# Nanobody substitutions against a DUF4031 protein

The target was a DUF4031 domain-containing protein from Actinomycetota.

Target sequence: MTVLVDAAVWKWQGARWAHLVSDESFDELHEFAQRIGKRRLGFQGDHYDVEEVDRHRAVALGAEAVDSRELVRRIREAGLRRRGDKPSWQRVAYAPSGRTLDLGSRLVAFGDSGMRLRAMLPFVRSLDQASRSGLYVDDQYLVMLFDWVGPEAVVELEGIDRVWAGEPRADGERSLELFVRR

Starting nanobody, numbered sequentially: EVQLVESGGGLVQPGGSLRLSCAASGFTISSYRMSWVRQAPGKGLEWIGTILKSGSTYYNPSLKSLVTISRDNSKNTLYLQMNSLRAEDTATYYCAAFQDGGDFNSSSGNSYWGQGTTVTVSS

Computed backbone of the complex, before any changes:
């Protein structure tokens, strides 16, 4: 395993942040990120940003702590440096916890891809206590996201191009992200 | 200004019980998800459980039979009851509050953590 994390030194909104990378492959990085509960939407082209609490968990799960210079050197030597590949997700709908978001009406605007996600709403609402929900787009995908604290969602989701179900984060919250191609 | 202060830690014998408190100021705890998380020496953070705004509770399955989370909204205080304590329960125990509306490329944009209280389980 060759997942690396640097020091959590940059500050944002009361937390310290570090970078999580792999010097072997993006597939390794994504699998590791899922184990620490990162959202797939958070991928920044060649890394995930992790706050200090997630950094501690990453190290406990076997990530190698290195300084930032070594981190960049290792991903560059592995051919995995992708400064220009950051995603451009646009948030088109959002509900904070305790509010109901009418995703159904918003999804109609996206034609067939929206209808594929709309068909999933009765199932995901049966997860009960969605903490947050949102709808995101980029050039390739329409994504419906749910965050919650509760049991694992075991879903058989026909008509969905990618399902991302992260392991619980340090605070017990989970994420479910449903991707459909536009 | 938001502050979370844990208390009630200390030395306890194996098989014993302990109740931890987390006093919150600067916000109303019933408006937030509140969690207990622990860190054993040399280990990563381990989630214990969470109480939602609604009052519903969820627990780490490995700890579910040993712990109970509650809150007293009139005292703005979160509690963790721990029973049948073992040496492996020795850790620093943190309470945390989580806001909605964080950046989706991150875990949560606005989380508040206490400084922790230490529990040592030893004969």
């Amino acid at each position: 395993m060759t997942v690396l994390v640097d020091a959590a030194v940059w500050k944002w909104q009361g937390a310290r942040w570090a970078h999580l990378v792999s010097d072997e492959s993006f597939d390794e990085l994504h699998e590791f990120a899922q184990r620490i509960g990162k959202r797939r939407l958070g991928f920044q082209g060649d890394h995930y940003d992790v706050e200090e609490v997630d950094r501690h968990r990453a190290v406990a799960l076997g990530a190698e702590a290195v300084d930032s210079r070594e981190l960049v050197r290792r991903i560059r030597e592995a051919g995995l440096r992708r400064r220009g590949d950051k995603p451009s997700w646009q948030r088109v709908a959002y509900a904070p916890s305790g509010r109901t978001l009418d995703l159904g009406s918003r999804l109609v605007a996206f034609g067939d891809s929206g209808m594929r996600l709309r068909a999933m709403l009765p199932f995901v609402r049966s997860l009960d206590q969605a903490s947050r929900s949102g709808l995101y787009v980029d050039d390739q995908y329409l994504v419906m996201l749910f965050d919650w604290v509760g049991p694992e969602a075991v879903v058989e989701l026909e008509g969905i191009d990618r399902v991302w179900a992260g392991e619980p984060r340090a605070d017990g919250e989970r994420s479910l992200e449903l991707f459909v191609r536009r | 200004e938001v502050q979370l202060v844990e208390s009630g830690g200390g030395l306890v014998q194996p098989g014993g019980s302990l109740r931890l408190s987390c006093a919150a100021s600067g916000f109303t705890i019933s408006s937030y998800r509140m969690s207990w998380v622990r860190q054993a020496p040399g280990k990563g953070l381990e989630w214990i459980g969470t109480i939602l705004k609604s009052g519903s509770t969820y627990y780490n399955p490995s700890l579910k039979s040993l712990v109970t989370i509650s809150r007293d909204n009139s005292k703005n205080t979160l509690y963790l009851q721990m029973n049948s304590l073992r040496a492996e329960d020795t850790a620093t125990y943190y309470c945390a509050a989580f806001q909605d509306g964080g950046d989706f490329n991150s875990s949560s944009g606005n989380s508040y953590w206490g400084q922790g209280t230490t529990v040592t389980v030893s004969s």

All structures were computer models, and the effects on binding were predicted from them rather than measured.

## 1. S107Y

The predicted call on S107Y was no difference, so the starting design stayed. In the binder's CDR3, Ser107 had hydrogen-bonded to target Arg39 through its backbone. Tyrosine only grazed target Trp17 and Arg39, apparently gaining little from its ring.

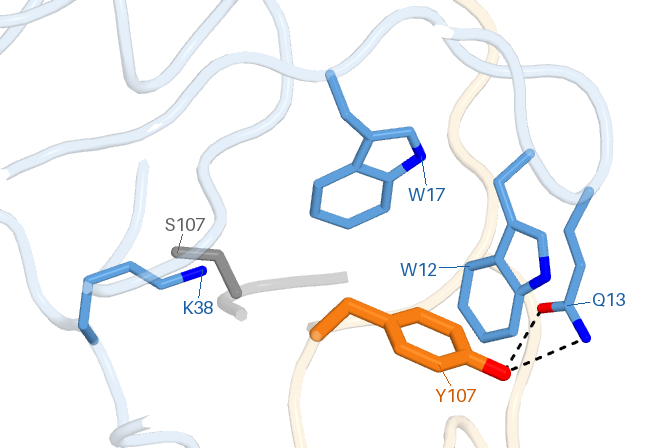
S107Y, with the old side chain gray, the new one orange, and target Trp12, Gln13, Trp17 and Lys38 blue. These views use one predicted model apiece and draw its polar contacts as dashes; the description keeps to bonds found in a majority of the models.

## 2. L52Q

With L52Q included, the binder was expected to underperform the starting design. Leu52 in CDR2 had packed against target Val149, whereas the variant could not be placed reliably. A polar amide may have suited that hydrophobic neighbor less well.

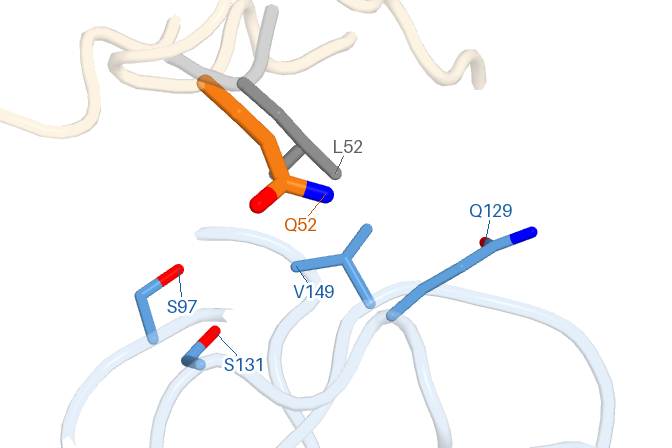
L52Q beside target Ser97, Gln129, Ser131 and Val149.

## 3. R33G and D100N

R33G with D100N made predicted binding weaker. Arg33 in CDR1 had formed salt bridges with target Asp171 and Glu173, and Asp100 in CDR3 with target Arg132. Removing these charges plausibly hurt, but there was no dependable pose, and neither substitution was isolated.

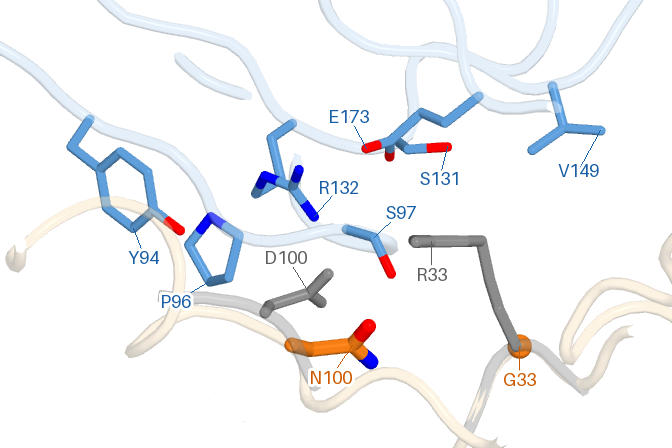
R33G and D100N near target Ser97, Arg132 and Glu173.

## 4. Q99D and G109E

The modeled complex suggested that Q99D with G109E tightened binding, making this the best design so far. In CDR3, Gly109 had only brushed target Gln13, while Glu109 formed salt bridges with target Arg39 and Arg132, despite nearby Glu173. Binder Gln99 had grazed target Arg132, and Asp99 held no steady contact. The new charge pairs may have helped, but the pose also shifted, and neither substitution could be credited alone.

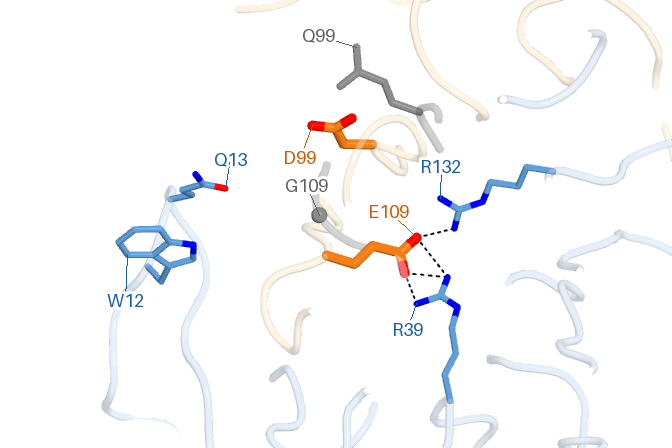
Q99D and G109E with target Gln13, Arg39 and Arg132.

## 5. D103V

Against the best design so far, D103V was predicted to bind far more weakly. Asp103 in CDR3 had only skimmed target Arg91 and Tyr136, and the variant had no reliable pose. Such light contacts did not explain so large a loss.

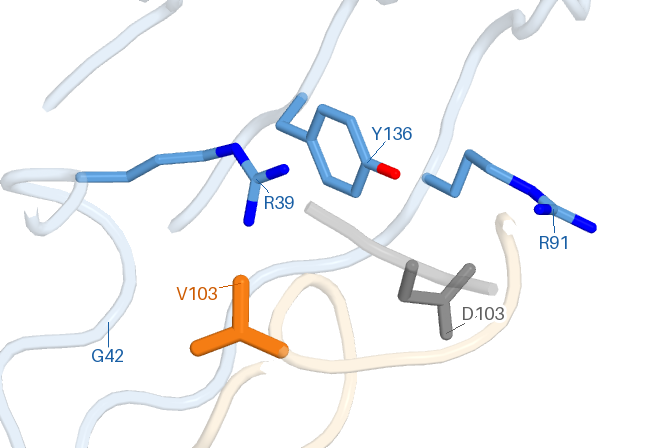
D103V near target Arg39, Arg91 and Tyr136.

## 6. G102F

The computed verdict on G102F was far worse. Gly102 in CDR3 had lightly touched target Arg91, Tyr94 and Arg132. No trustworthy pose emerged with phenylalanine, so crowding or lost loop flexibility remained conjecture.

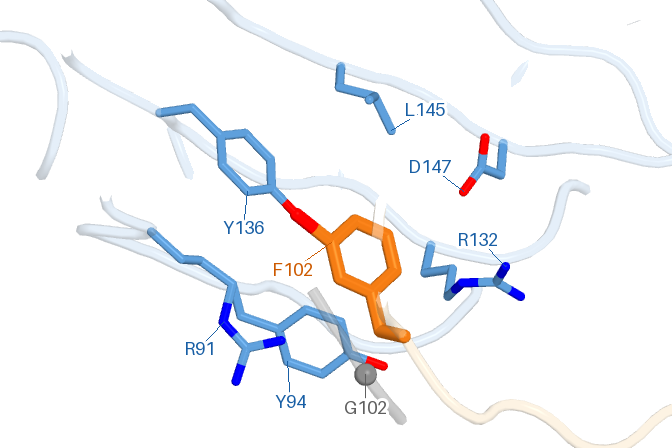
G102F among target Arg91, Tyr94 and Arg132.

## 7. F98I and E109D

Carrying F98I and E109D, the variant was expected to outbind the best design so far, and both CDR3 substitutions were kept. Ile98 packed against target Asp171, as phenylalanine had. The shorter Asp109 retained the bridges to target Arg39 and Arg132 but lay near the acidic Asp147 as well as Glu173. The gain may have been indirect, since the backbone of binder Ser107 now bonded to target Lys38 and binder Ser108 met target Trp17.

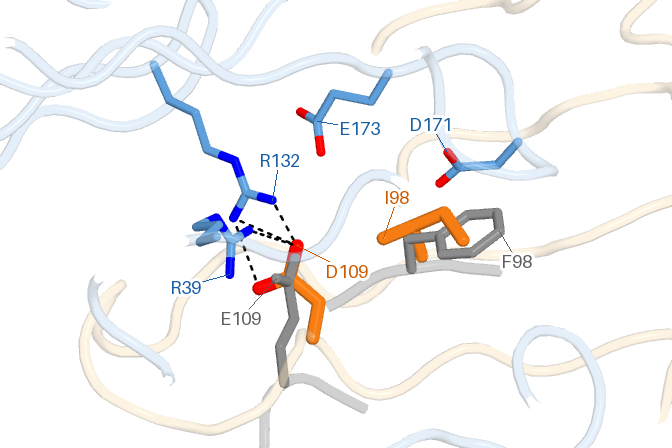
F98I and E109D with target Arg39, Arg132, Asp171 and Glu173.

## 8. D109R

D109R made predicted binding stronger and was carried forward. Binder residue 109 gave up its bridges to target Arg39 and Arg132 and left the neighboring acids. Arginine instead paired with target Glu51, packed against Ala15 and made backbone-mediated hydrogen bonds with Gln13 and Gly14. The charge reversal probably worked because the longer side chain reached different partners.

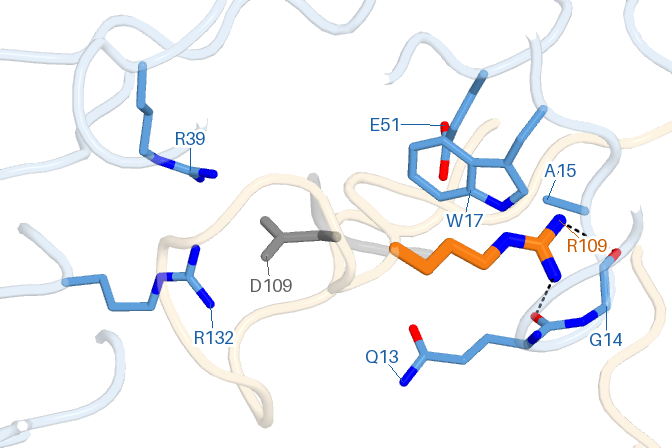
D109R with target Gln13, Gly14, Ala15 and Glu51.

## 9. F104Y and S107Y

Modeling suggested that F104Y with S107Y greatly loosened binding. Phe104 in CDR3 had nestled among target Arg39, Tyr94, Arg132, Ser133, Tyr136, Leu145 and Asp147. Tyr104 hydrogen-bonded to Arg39 and Asp147 there but lost the packing against Tyr94, Arg132 and Ser133. Binder residue 107 exchanged a backbone bond to target Trp12 for packing against Trp10 and Trp12. The new contacts apparently did not repay the old.

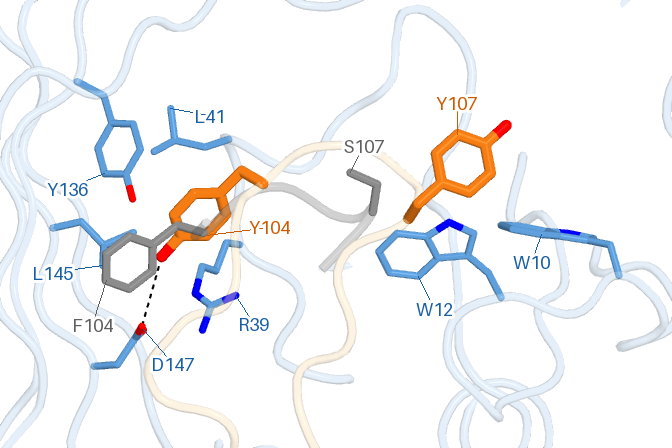
F104Y and S107Y with target Trp10, Trp12, Arg39 and Asp147.

## 10. D100T

Compared with the best design so far, D100T came out weaker in prediction. Binder Asp100 had rested against target Pro96, Ser97 and Arg132 and hydrogen-bonded with Tyr94 and Ser97. Threonine kept only a glancing contact with Arg132, suggesting that a neutral, branched residue fitted poorly here.

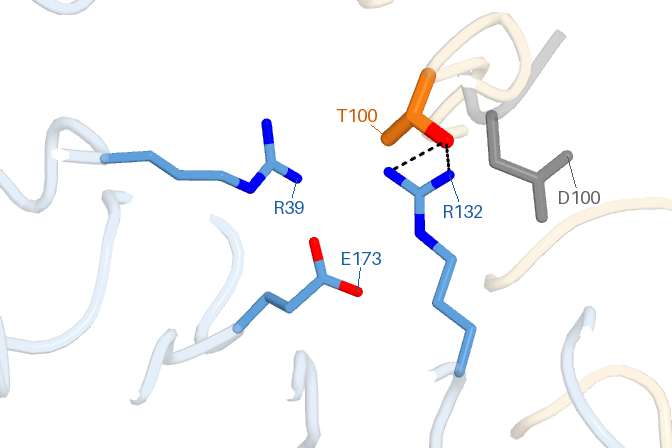
D100T near target Arg39, Arg132 and Glu173.

## 11. T50F

The prediction for T50F was far worse. Thr50 in CDR2 had packed against target Val149 and hydrogen-bonded to the backbone of Asp171. Phenylalanine added bulk and removed the hydroxyl, either of which could have mattered, though the model settled on no convincing pose.

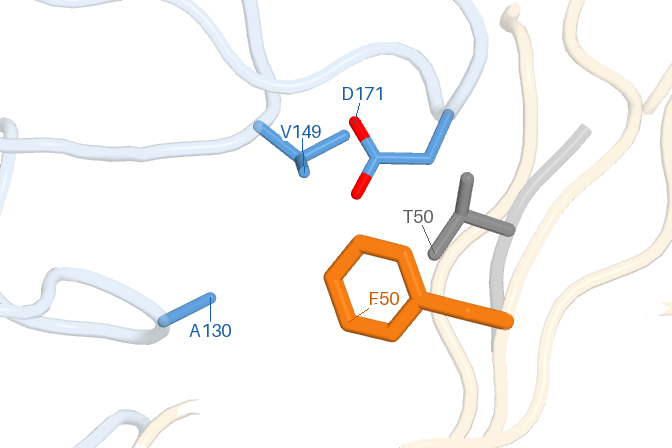
T50F beside target Ala130, Val149 and Asp171.

## 12. R33W and G102D

With R33W and G102D present, the binder was expected to trail the best design so far. Trp33 packed broadly, including against target Trp148 and Val149, but lacked arginine's salt bridge to Glu173. Asp102 bridged to target Arg91, where glycine had made little contact. Binder Asp103 also lost its bond to target Tyr136, and binder Phe104 its packing against target Arg39. These losses may have outweighed the additions.

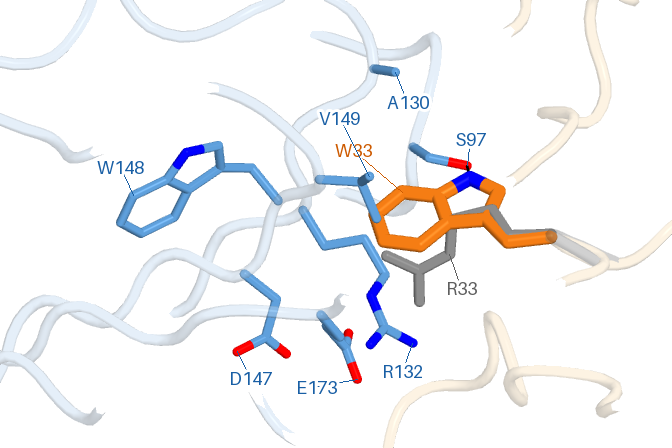
R33W among target Ser97, Trp148, Val149 and Glu173.

## 13. T50S and D100E

T50S with D100E made computed binding much weaker. Ser50 scarcely reached target Val149 and Asp171, both of which threonine had engaged. Glu100 lost aspartate's contacts with target Pro96 and Ser97 and approached the like-charged Glu173. Both substitutions preserved the functional group, so side-chain size probably mattered at one or both sites.

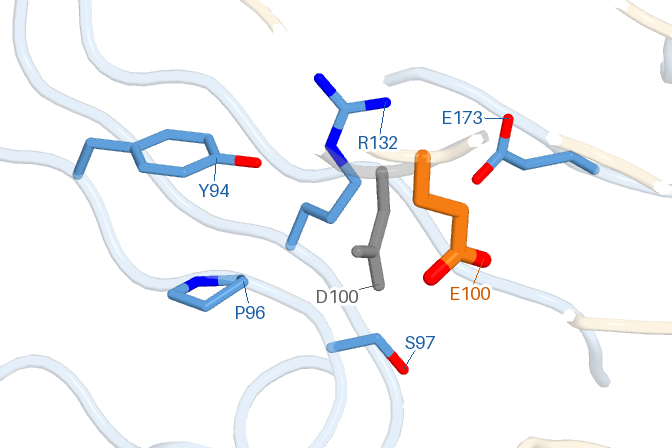
D100E with target Pro96, Ser97, Arg132 and Glu173.

## 14. S35R and T50W

The modeled complex indicated that S35R with T50W loosened binding sharply. In CDR1, Arg35 replaced serine's hydrogen bond to the backbone of target Asp171 with a salt bridge. Trp50 kept threonine's contacts and added target Glu173. However, the pose shifted, and binder Trp47 lost its hydrogen bond to target Asp171, while binder Ile98 lost its packing. The larger residues may have disturbed a close fit.

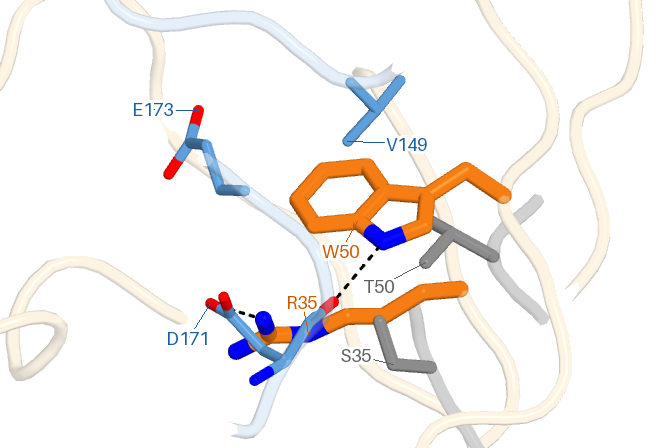
S35R and T50W beside target Val149, Asp171 and Glu173.

## 15. F104Y

Set against the best design so far, F104Y alone was far weaker in predicted binding. Of phenylalanine's extensive contacts, only packing against target Arg39 remained, and binder Asp103 lost its bond to target Tyr136. The site seemed unable to accommodate the added hydroxyl, which could also have accounted for variant 9.

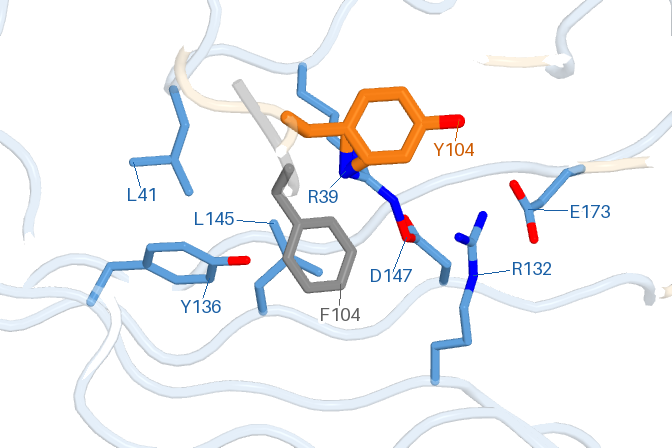
F104Y among target Arg39, Tyr136, Leu145 and Asp147.

## 16. I98N and S111K

The predicted call on I98N with S111K, both in CDR3, was far worse. Ile98 had packed against target Asp171 and Glu173, which asparagine hardly touched. Lys111, replacing a loosely engaged serine, bridged to target Asp171 but sat near the positive Arg169. Lost packing, repulsion or both may have been responsible.

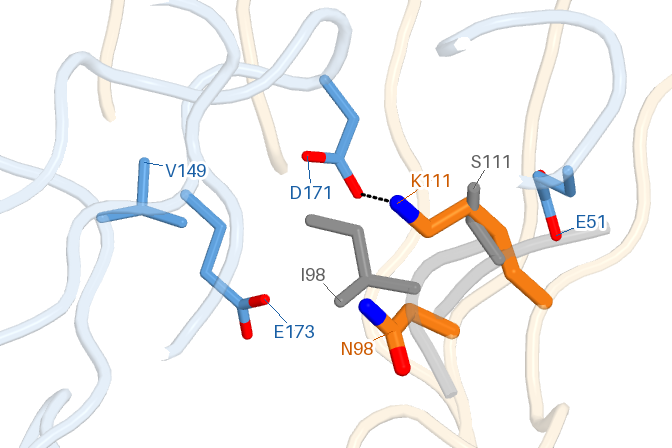
I98N and S111K near target Glu51, Asp171 and Glu173.

## 17. N105D and R109G

With N105D and R109G, the binder was expected to fall far behind the best design so far. In CDR3, Asp105 packed against target Leu41, which asparagine had only brushed. Gly109 lost arginine's hold on target Gln13, Gly14, Ala15 and Glu51. Given variant 8, that seemed the likelier cause, though it was not isolated.

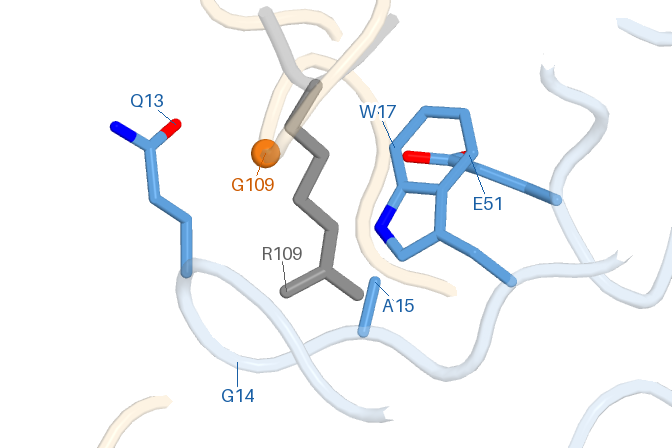
R109G with target Gln13, Gly14, Ala15 and Glu51.

## 18. I98N and F104I

I98N with F104I made predicted binding far weaker. Asn98 traded isoleucine's packing for a hydrogen bond to target Asp171. Ile104 packed against target Arg39, Leu41 and Tyr136 but lost phenylalanine's backbone bonds and its reach to Tyr94, Arg132 and Leu145. Poorer packing at either position could have explained the result.

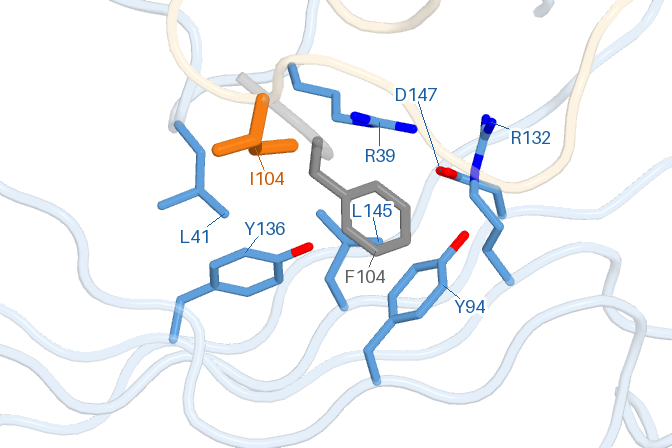
F104I among target Arg39, Leu41, Tyr94 and Tyr136.

## Final design and what the predictions favored

Variant 8 was the best overall, carrying F98I, Q99D and G109R relative to the start. It was predicted to bind far better than the starting nanobody, with moderate confidence in its modeled interface.

Final sequence: EVQLVESGGGLVQPGGSLRLSCAASGFTISSYRMSWVRQAPGKGLEWIGTILKSGSTYYNPSLKSLVTISRDNSKNTLYLQMNSLRAEDTATYYCAAIDDGGDFNSSSRNSYWGQGTTVTVSS

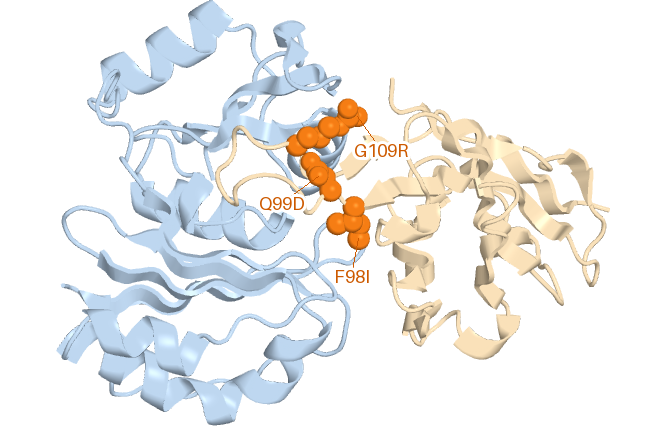
The final complex, with the target pale blue, the binder pale orange and the side chains from F98I, Q99D and G109R as orange spheres.

The predictions favored a CDR3 with phenylalanine at 104, seated among target Arg39, Tyr136 and Leu145, and arginine at 109, reaching target Glu51. They also preferred aspartate at binder positions 100, beside target Ser97 and Arg132, and 103, which finally paired with target Arg91. Binder Ile98 and Asp99 arrived in paired substitutions, so their individual value remained uncertain.

Around target Val149, Asp171 and Glu173, the favored binder kept a positive Arg33, small hydroxyl-bearing Ser35 and Thr50, and framework Trp47, which was never varied. The predictions argued against aromatic bulk at binder positions 50 and 102, tyrosine at 104, and replacing Asp100 or Asp103. New salt bridges or hydrogen bonds often failed to compensate when existing packing was lost.